A minibinder against a NifU N-terminal domain protein

The target was the NIF system FeS cluster assembly NifU N-terminal domain-containing protein from a Gemmatimonadota bacterium.

Target sequence: MTSILSLHQQLILDHYRNPRNKTPLAHYDLQGTATNPLCGDEVTLQLNLEGETISKIGFEGKGCSISQAAASMLSTHLSGKTLKEAVLFVTRFRTMMDPSTEELDATLMGNLVAFQGVQKFPLKIRCVLVFYEAFQDAIKDRDQQWK

Starting binder sequence: SEEIEEKFEEVIKLYEEVVKLVKESIKEGEPNIEEVRELSKKFKDAVVELLDLIDEDDDDDDNKEKIKEEALKLWWNYLYVSEIYLEFVLKVQQ

Folding the sequences together gives this model.
């Protein structure tokens, strides 16, 4: 009998085994990089934009299964969003990963709720958030411009 | 299948080796960072290979699904072992 935890574990491992968007873009408008030395994680992502909308996303990286799976899964949620929408989305994901967050309505996170179980591993939370930090790095000059 | 069962035995063996190395590293106060990293990679690769073999196998077999479930439990337990190890590494680093 398959539990909800088992389904979440399978989803995380699927994104590690078969990463989506893990191909660097030959041409890109924005690029960001972040690392987590504790786990040896490294993520570099690239974005193509049409106006303020993310038209394509790619990333490359290495590290633990958690960091690479999170990068893969998050990247699938960002294409088609404006930069503003993407910032709100990844910030909500960061909030969901905060162990003290018990009242967050996860319906907006879709399949990313699979990472809630990783909260049991506080040092692994940093691995989950490497993509978030790379995204913030990618938009840092534009984010200041729009705020 | 015979290939699935052999790979599963390899996953179990590697998991036990990771646990043993982490326990010895903590007991001796020696992180063995590169050795733990290498063995952990072998374990994770074996899990991926096992899951790929299971997905490619067309048989609807209860044993295959039990093996898959057990492999997922070992992977999740490995995350716990890894967390304990990293806590140790943080304590002993200068």
């Amino acid at each position: 009998m398959t539990s909800i935890l088992s389904l979440h574990q399978q989803l995380i491992l699927d994104h590690y085994r078969n990463p989506r968007n893990k191909t660097p873009l030959a041409h890109y408008d924005l690029q960001g990089t972040a690392t987590n030395p504790l786990c040896g994680d490294e993520v570099t992502l690239q974005l193509n934009l049409e106006g303020e909308t993310i038209s394509k996303i790619g990333f490359e990286g290495k590290g633990c299964s958690i960091s690479q799976a999170a990068a893969s899964m998050l990247s699938t949620h960002l294409s088609g969003k404006t930069l503003k929408e993407a910032v709100l989305f990844v910030t909500r994901f960061r909030t969901m990963m905060d162990p003290s967050t018990e009242e967050l309505d996860a319906t907006l996170m879709g399949n990313l709720v699979a990472f809630q179980g990783v909260q049991k591993f506080p040092l692994k939370i940093r691995c989950v958030l490497v993509f978030y930090e790379a995204f913030q790095d990618a938009i840092k000059d534009r984010d200041q411009q729009w705020k | 299948s015979e290939e699935i069962e052999e790979k599963f035995e390899e996953v179990i063996k590697l998991y036990e080796e990771v646990v043993k190395l982490v326990k010895e590293s903590i007991k001796e106060g020696e992180p063995n960072i590169e050795e733990v990293r290498e063995l952990s990679k072998k374990f994770k690769d074996a899990v991926v290979e096992l899951l790929d073999l299971i997905d490619e196998d067309d048989d609807d077999d209860d044993n295959k699904e039990k093996i898959k479930e057990e492999a997922l439990k070992l992977w999740w337990n490995y995350l716990y072992v890894s967390e304990i190890y990293l806590e140790f590494v943080l304590k002993v680093q200068q």

All structures and effects on binding described here were computed, not measured.

The first mutant, Trp75Phe/Leu79Trp/Leu90Phe, showed a large loss of predicted affinity against the starting binder, which remained the parent (the best design so far). In the binder's third helix, Trp75 had lain against target Gln9, Ile12, Leu13 and Ile66, whereas phenylalanine reached Leu13 and Tyr16. Trp79 lost target Phe121, and Phe90 only grazed target Leu38. Redistributing bulk along this helix apparently spoiled its fit.

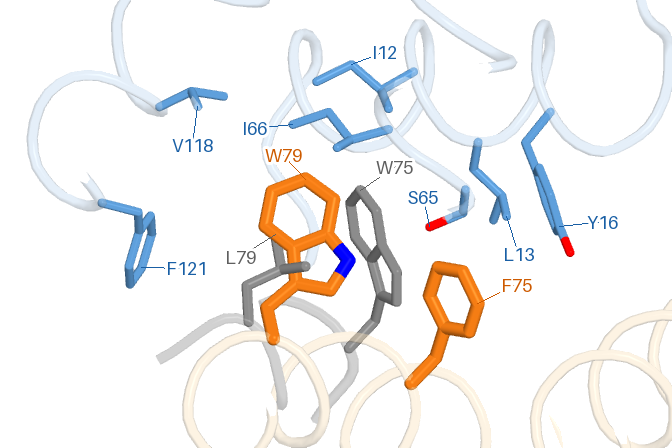
Leu79Trp and Trp75Phe near target Ile12, Leu13, Ile66 and Phe121, with old side chains gray, new ones orange and target residues blue. These views use one predicted model apiece and draw its polar contacts as dashes; some don't hold up in repeat predictions, and the text doesn't count them.

With Lys41Arg/Tyr80Lys/Glu83Asn, predicted affinity went up, and this mutant became the parent. Lys80 kept the tyrosine's contact with target Phe121. Asn83 retained a hydrogen bond to the backbone of target Leu123, though not the one to Lys124, and Arg41 made no steady contact. Elsewhere, binder Arg37 gained a hydrogen bond to the backbone of target Pro37. A neutral amide may cost less to bury than a carboxylate, but the contacts did not clearly explain the gain.

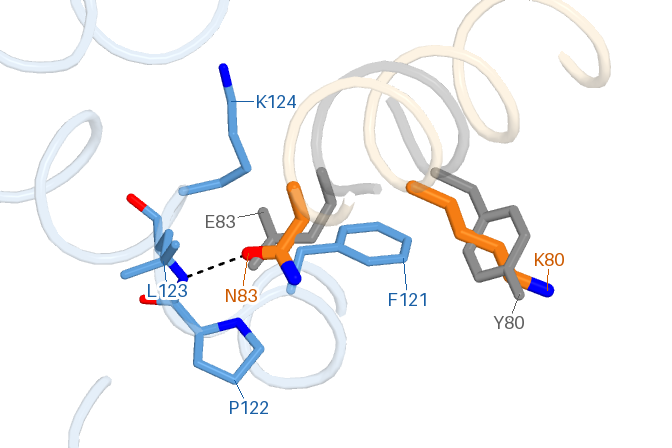
Glu83Asn and Tyr80Lys beside target Phe121, Pro122, Leu123 and Lys124.

Lys44Arg/Asp55Gly/Leu72Tyr was predicted to bind about as tightly as the parent and was not kept. In the second helix, Arg44 hydrogen-bonded to target Tyr16, while Gly55 gave up a salt bridge to target Arg17. Tyr72 added target Leu13 to its contacts with Gln9 and Gln10. These changes may have cancelled, or each may have mattered little.

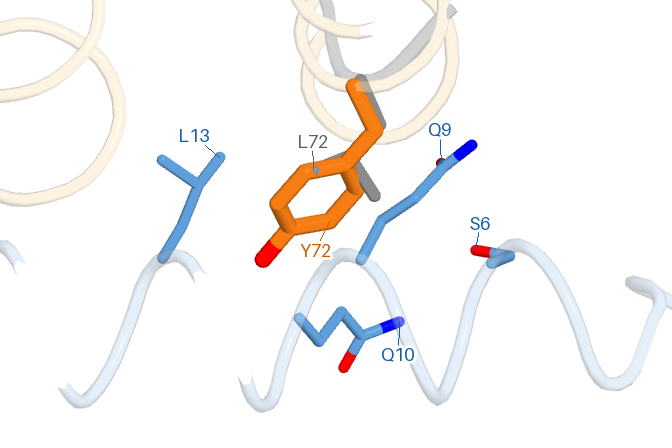
Leu72Tyr with target Ser6, Gln9, Gln10 and Leu13.

Arg37Leu/Leu51Gln/Val89Leu brought a large loss of predicted affinity, and no reliable complex emerged. Leucine could not replace the hydrogen bond from Arg37 to target Pro37. Gln51 put a polar group where leucine had touched target Arg17, and Leu89 added bulk beside target Leu38. Any of these could have been responsible.

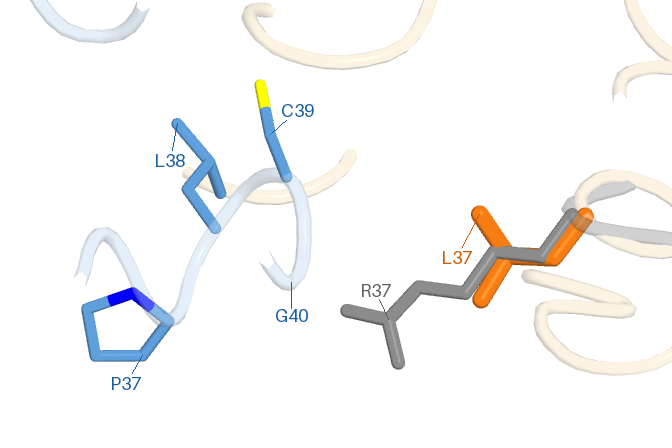
Arg37Leu, overlaid on the parent's pose, near target Pro37, Leu38, Cys39 and Gly40.

For Val48Ala/Leu51Val/Leu79Ile, computed affinity fell sharply. Ala48 no longer reached target Tyr16, and Val51 lost the contact and backbone hydrogen bond with target Arg17. Ile79 still met target Ile66 and Phe121, but binder Trp75 lost Ile66. Smaller side chains probably covered the target's helix less well, and β-branched replacements may have suited the binder's helices poorly.

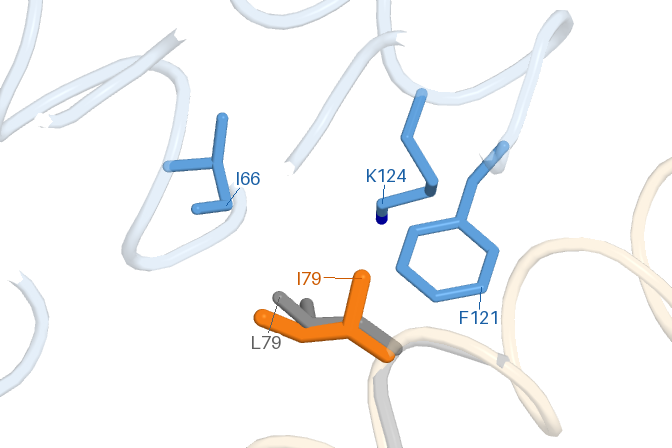
Leu79Ile with target Ile66, Phe121 and Lys124.

Val47Phe/Asp55Glu/Leu79Thr was expected to bind far less tightly than the parent, and its position on the target was uncertain. Phe47 enlarged a residue with no steady contact, and Glu55 lengthened the partner of target Arg17. Thr79 placed a small, polar side chain where leucine had met target Ile66 and Phe121, plausibly a poor match for these nonpolar residues.

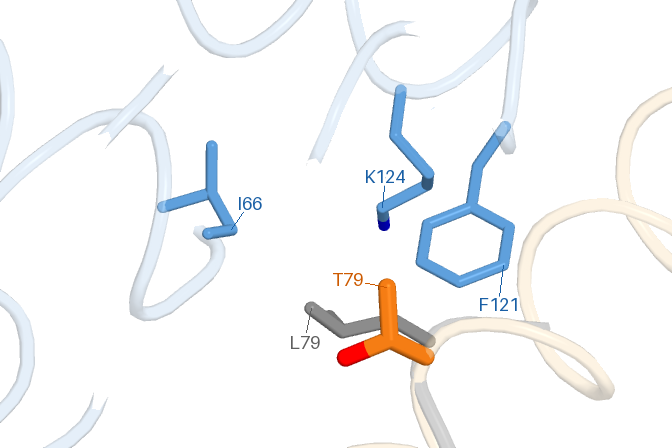
Leu79Thr, overlaid on the parent's pose, near target Ile66, Phe121 and Lys124.

Trp75Tyr/Trp76Phe/Leu86His gave a large predicted loss of affinity, with the binder docked differently. Tyr75 now met target Ile4, Leu7 and His8, Phe76 met target Leu11, and His86 had left target Leu38 and Leu123 for His77, Phe89 and Leu108. Since the whole binder moved, these contacts said little about each mutation at the original site.

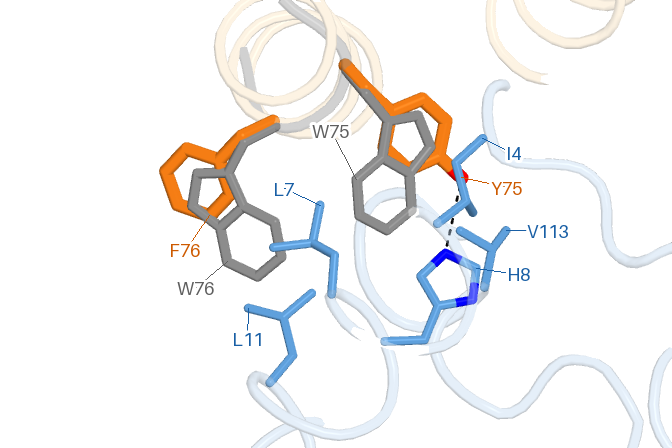
Trp75Tyr and Trp76Phe, with the parent overlaid on the new pose, near target Ile4, Leu7, His8 and Leu11.

Val47Met/Lys68Met/Trp75Val sent modelled affinity down. Met47 reached target Tyr16, but Met68 exchanged a hydrogen bond to target Gln10 for contact with Leu13. Val75 lost the tryptophan's hydrogen bond to target Ser65 and its contacts with Gln9, Ile12 and Ile66. The new nonpolar contacts apparently did not compensate.

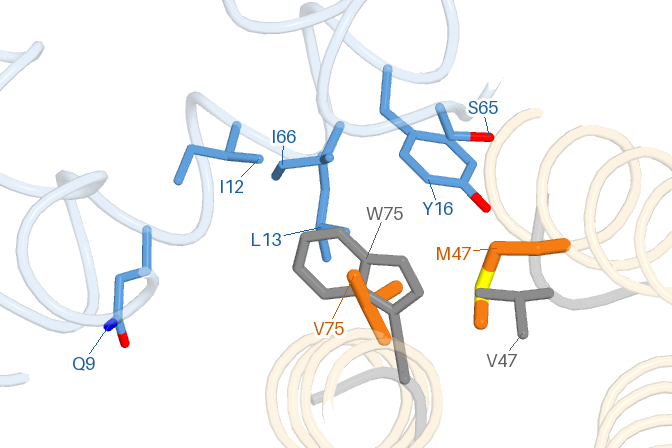
Trp75Val and Val47Met near target Gln9, Leu13, Tyr16, Ser65 and Ile66.

Lys44Glu/Trp75Tyr/Trp76Gln was predicted to bind far more tightly and became the new parent. Lys44 had only brushed the target, whereas Glu44 lay against Tyr16 and hydrogen-bonded to the backbone and side chain of Ser65. Tyr75 kept a hydrogen bond to target Ser65 and contact with Gln9 and Leu13. Gln76 still touched target Leu5 and Phe121 and added a hydrogen bond to Gln9.

Binder Asp45 also gained a hydrogen bond to target Tyr16, although the salt bridge from binder Asp55 to target Arg17 disappeared. Well-matched polar groups probably suited this surface better than extra aromatic bulk, but no single mutation could be credited. Trp75Tyr had, after all, fared very differently with other partners.

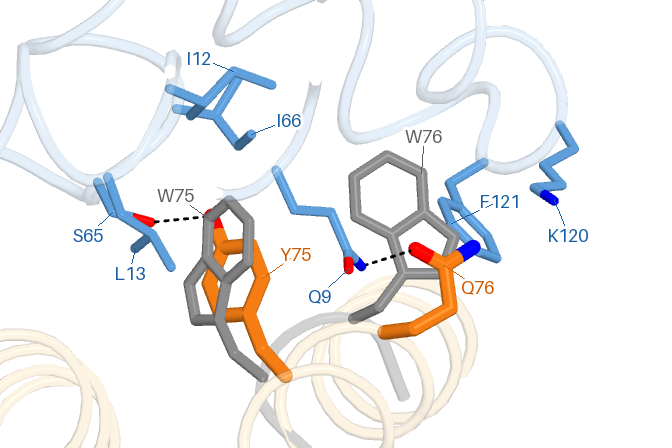
Trp75Tyr and Trp76Gln near target Gln9, Leu13, Ser65, Ile66 and Phe121.

Arg41Leu/Glu44Tyr/Leu86Arg suffered a large loss of predicted affinity and found no dependable binding mode. In the new parent, Arg41 hydrogen-bonded to the backbone of target Cys39 and Gly63, which leucine could not do. Tyr44 removed the carboxylate facing target Ser65, and Arg86 brought charge to the nonpolar patch of target Leu38, Cys39 and Leu123.

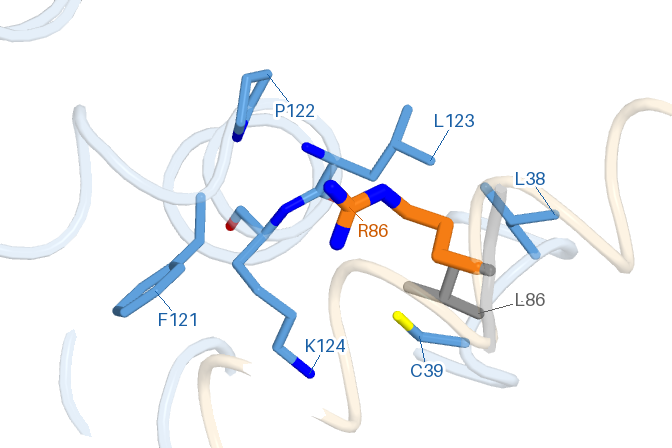
Leu86Arg, overlaid on the parent's pose, near target Leu38, Cys39, Leu123 and Lys124.

With Asp45Phe/Val48Ala/Tyr75Asn, computed affinity dropped steeply, and the complex could not be modelled with confidence. Phe45 could not hydrogen-bond to target Tyr16, and Ala48 offered less surface to target Leu13, Tyr16 and Arg17. Asn75 was probably too short to span target Leu13 and Ser65 as tyrosine had.

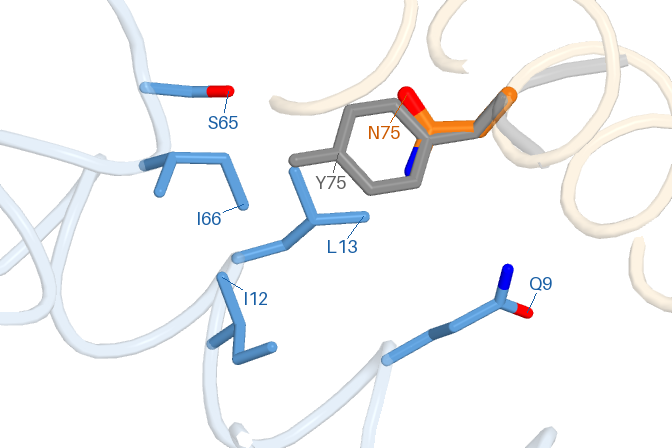
Tyr75Asn, overlaid on the parent's pose, near target Gln9, Leu13 and Ser65.

Glu44Met/Leu51Tyr/Glu65Asp was expected to bind much more weakly than the parent, again without a trustworthy pose. Methionine resembled glutamate in length but lacked the oxygens that had engaged target Ser65. Tyr51 may also have crowded target Leu13. Binder Glu65 had made no steady contact, so its replacement seemed a less likely cause.

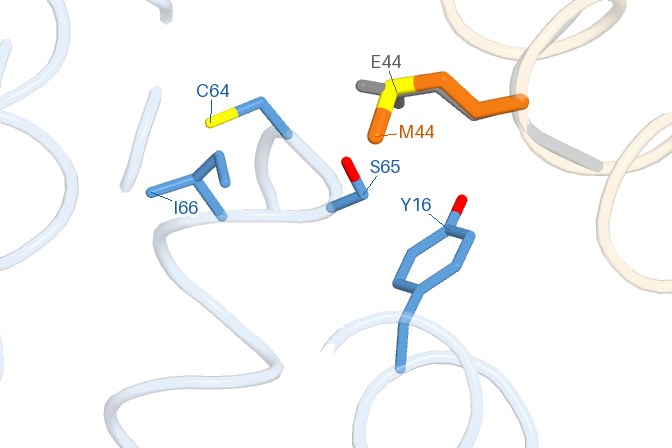
Glu44Met, overlaid on the parent's pose, near target Tyr16, Cys64, Ser65 and Ile66.

Glu44Leu/Leu72Gln/Leu86Asp produced a large predicted loss of affinity and a shifted pose. Leu44 kept target Tyr16 but lost Ser65. Gln72 moved from target Ser6, Gln9 and Gln10 to Ser3, Ile4 and Leu5. Asp86 formed a salt bridge with target Lys124 but left Leu38 and Cys39. The new polar contacts apparently could not make up for those lost.

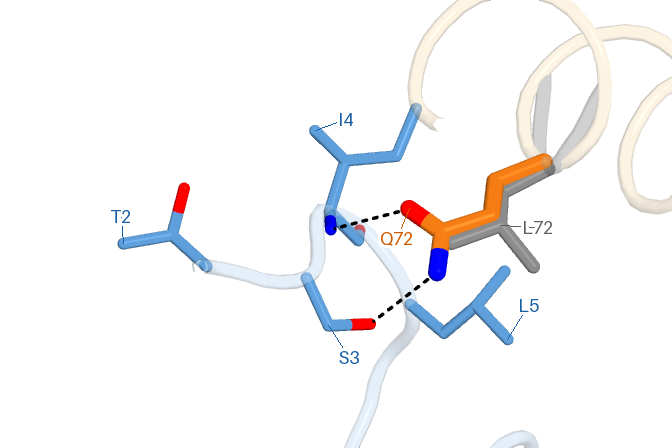
Leu72Gln, with the parent overlaid on the new pose, near target Thr2, Ser3, Ile4 and Leu5.

For Leu51Phe/Tyr75Phe/Leu90Lys, predicted affinity went down. Phe51 still touched target Leu13. Phe75 retained target Gln9 and Leu13 but, lacking a hydroxyl, lost the hydrogen bond to Ser65. Lys90 lost target Leu123, and binder Arg37 lost its bond to target Pro37. The result suggested a role for the hydroxyl without isolating it.

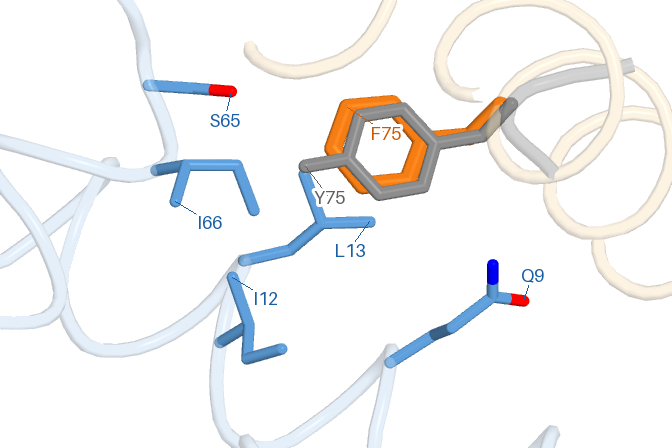
Tyr75Phe with target Gln9, Ile12, Leu13, Ser65 and Ile66.

Glu44Thr/Val48Asp/Asp52Trp was predicted to bind far less tightly, and no convincing complex was obtained. Threonine was probably too short to reproduce the glutamate's bonds to target Ser65. Asp48 placed a charge where valine had covered target Leu13 and Tyr16, and Trp52 removed the acidic partner of target Arg17.

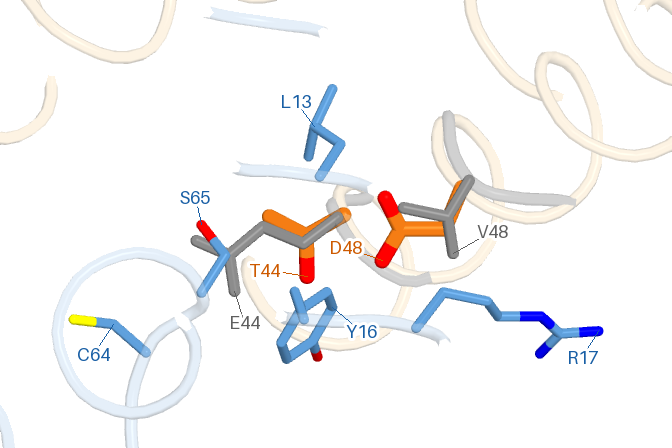
Val48Asp and Glu44Thr, overlaid on the parent's pose, near target Leu13, Tyr16, Arg17 and Ser65.

Leu51Met/Gln76Glu/Glu87Arg was roughly at parity in predicted affinity, so the parent stayed. Glu76 preserved the glutamine's contacts and added a salt bridge to target Lys120, while Met51 only skimmed target Leu13. Arg87 touched target Leu123 despite the charge reversal, suggesting that this contact depended on the side chain's carbon stem.

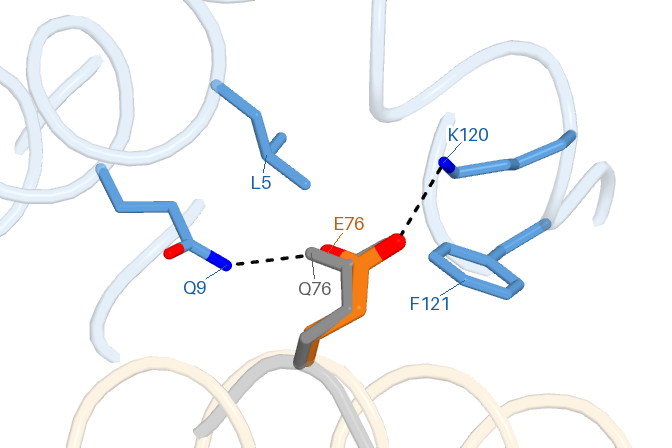
Gln76Glu with target Leu5, Gln9, Lys120 and Phe121.

Lys80Glu/Glu87Gln/Leu90Val left computed affinity essentially flat and was not kept. Glu80 still met target Phe121, and Gln87 still met target Leu123. Val90 lost Leu123 but retained target Leu38. These positions appeared to tolerate changes of charge or a modest reduction in size.

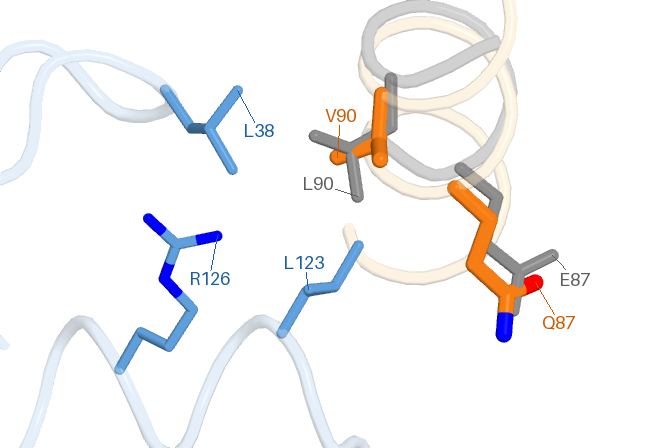
Leu90Val and Glu87Gln with target Leu38, Leu123 and Arg126.

The best design was therefore the parent carrying Lys41Arg, Lys44Glu, Trp75Tyr, Trp76Gln, Tyr80Lys and Glu83Asn. Its interface was modelled with confidence, and its predicted binding was far stronger than that of the starting binder.

Final binder sequence: SEEIEEKFEEVIKLYEEVVKLVKESIKEGEPNIEEVRELSRKFEDAVVELLDLIDEDDDDDDNKEKIKEEALKLYQNYLKVSNIYLEFVLKVQQ

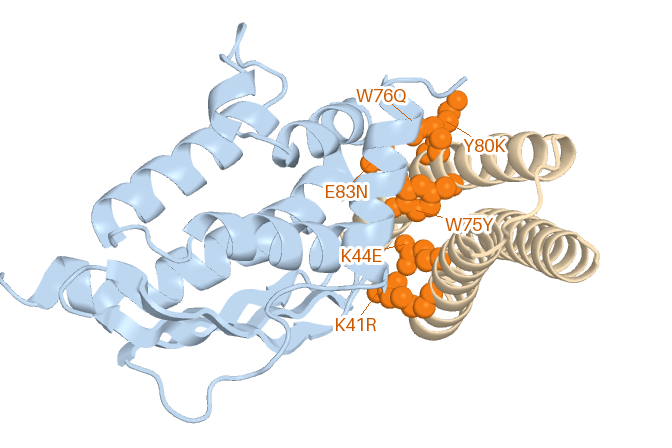
The final complex, with the target pale blue, the binder pale orange and the side chains that differ from the start as orange spheres.

The predictions favored two binder helices combining well-placed hydrogen bonds with medium-sized nonpolar side chains, though every preference was inferred from grouped mutations. On the second helix, these were arginines at 37 and 41 for the backbone of target Pro37, Cys39 and Gly63, glutamate at 44 for target Ser65, and aspartates at 45 and 52 for target Tyr16 and Arg17. Val48 and Leu51 covered target Leu13.

On the third helix, they favored Lys68 and Leu72 against target Gln10, tyrosine at 75 for target Leu13 and Ser65, and glutamine or glutamate at 76 for target Gln9. Leu79 suited target Ile66 and Phe121, Asn83 the backbone of target Leu123, and Leu86 the patch around target Leu38. Binder positions 80 and 87 accepted either charge, and 90 accepted valine. The changes to avoid were those that recurred in mutants with weaker predicted binding: removing the carboxylate at 44 or the hydrogen-bonding ring at 75, shrinking or charging 48, replacing Leu79, and putting polar or charged groups at 86.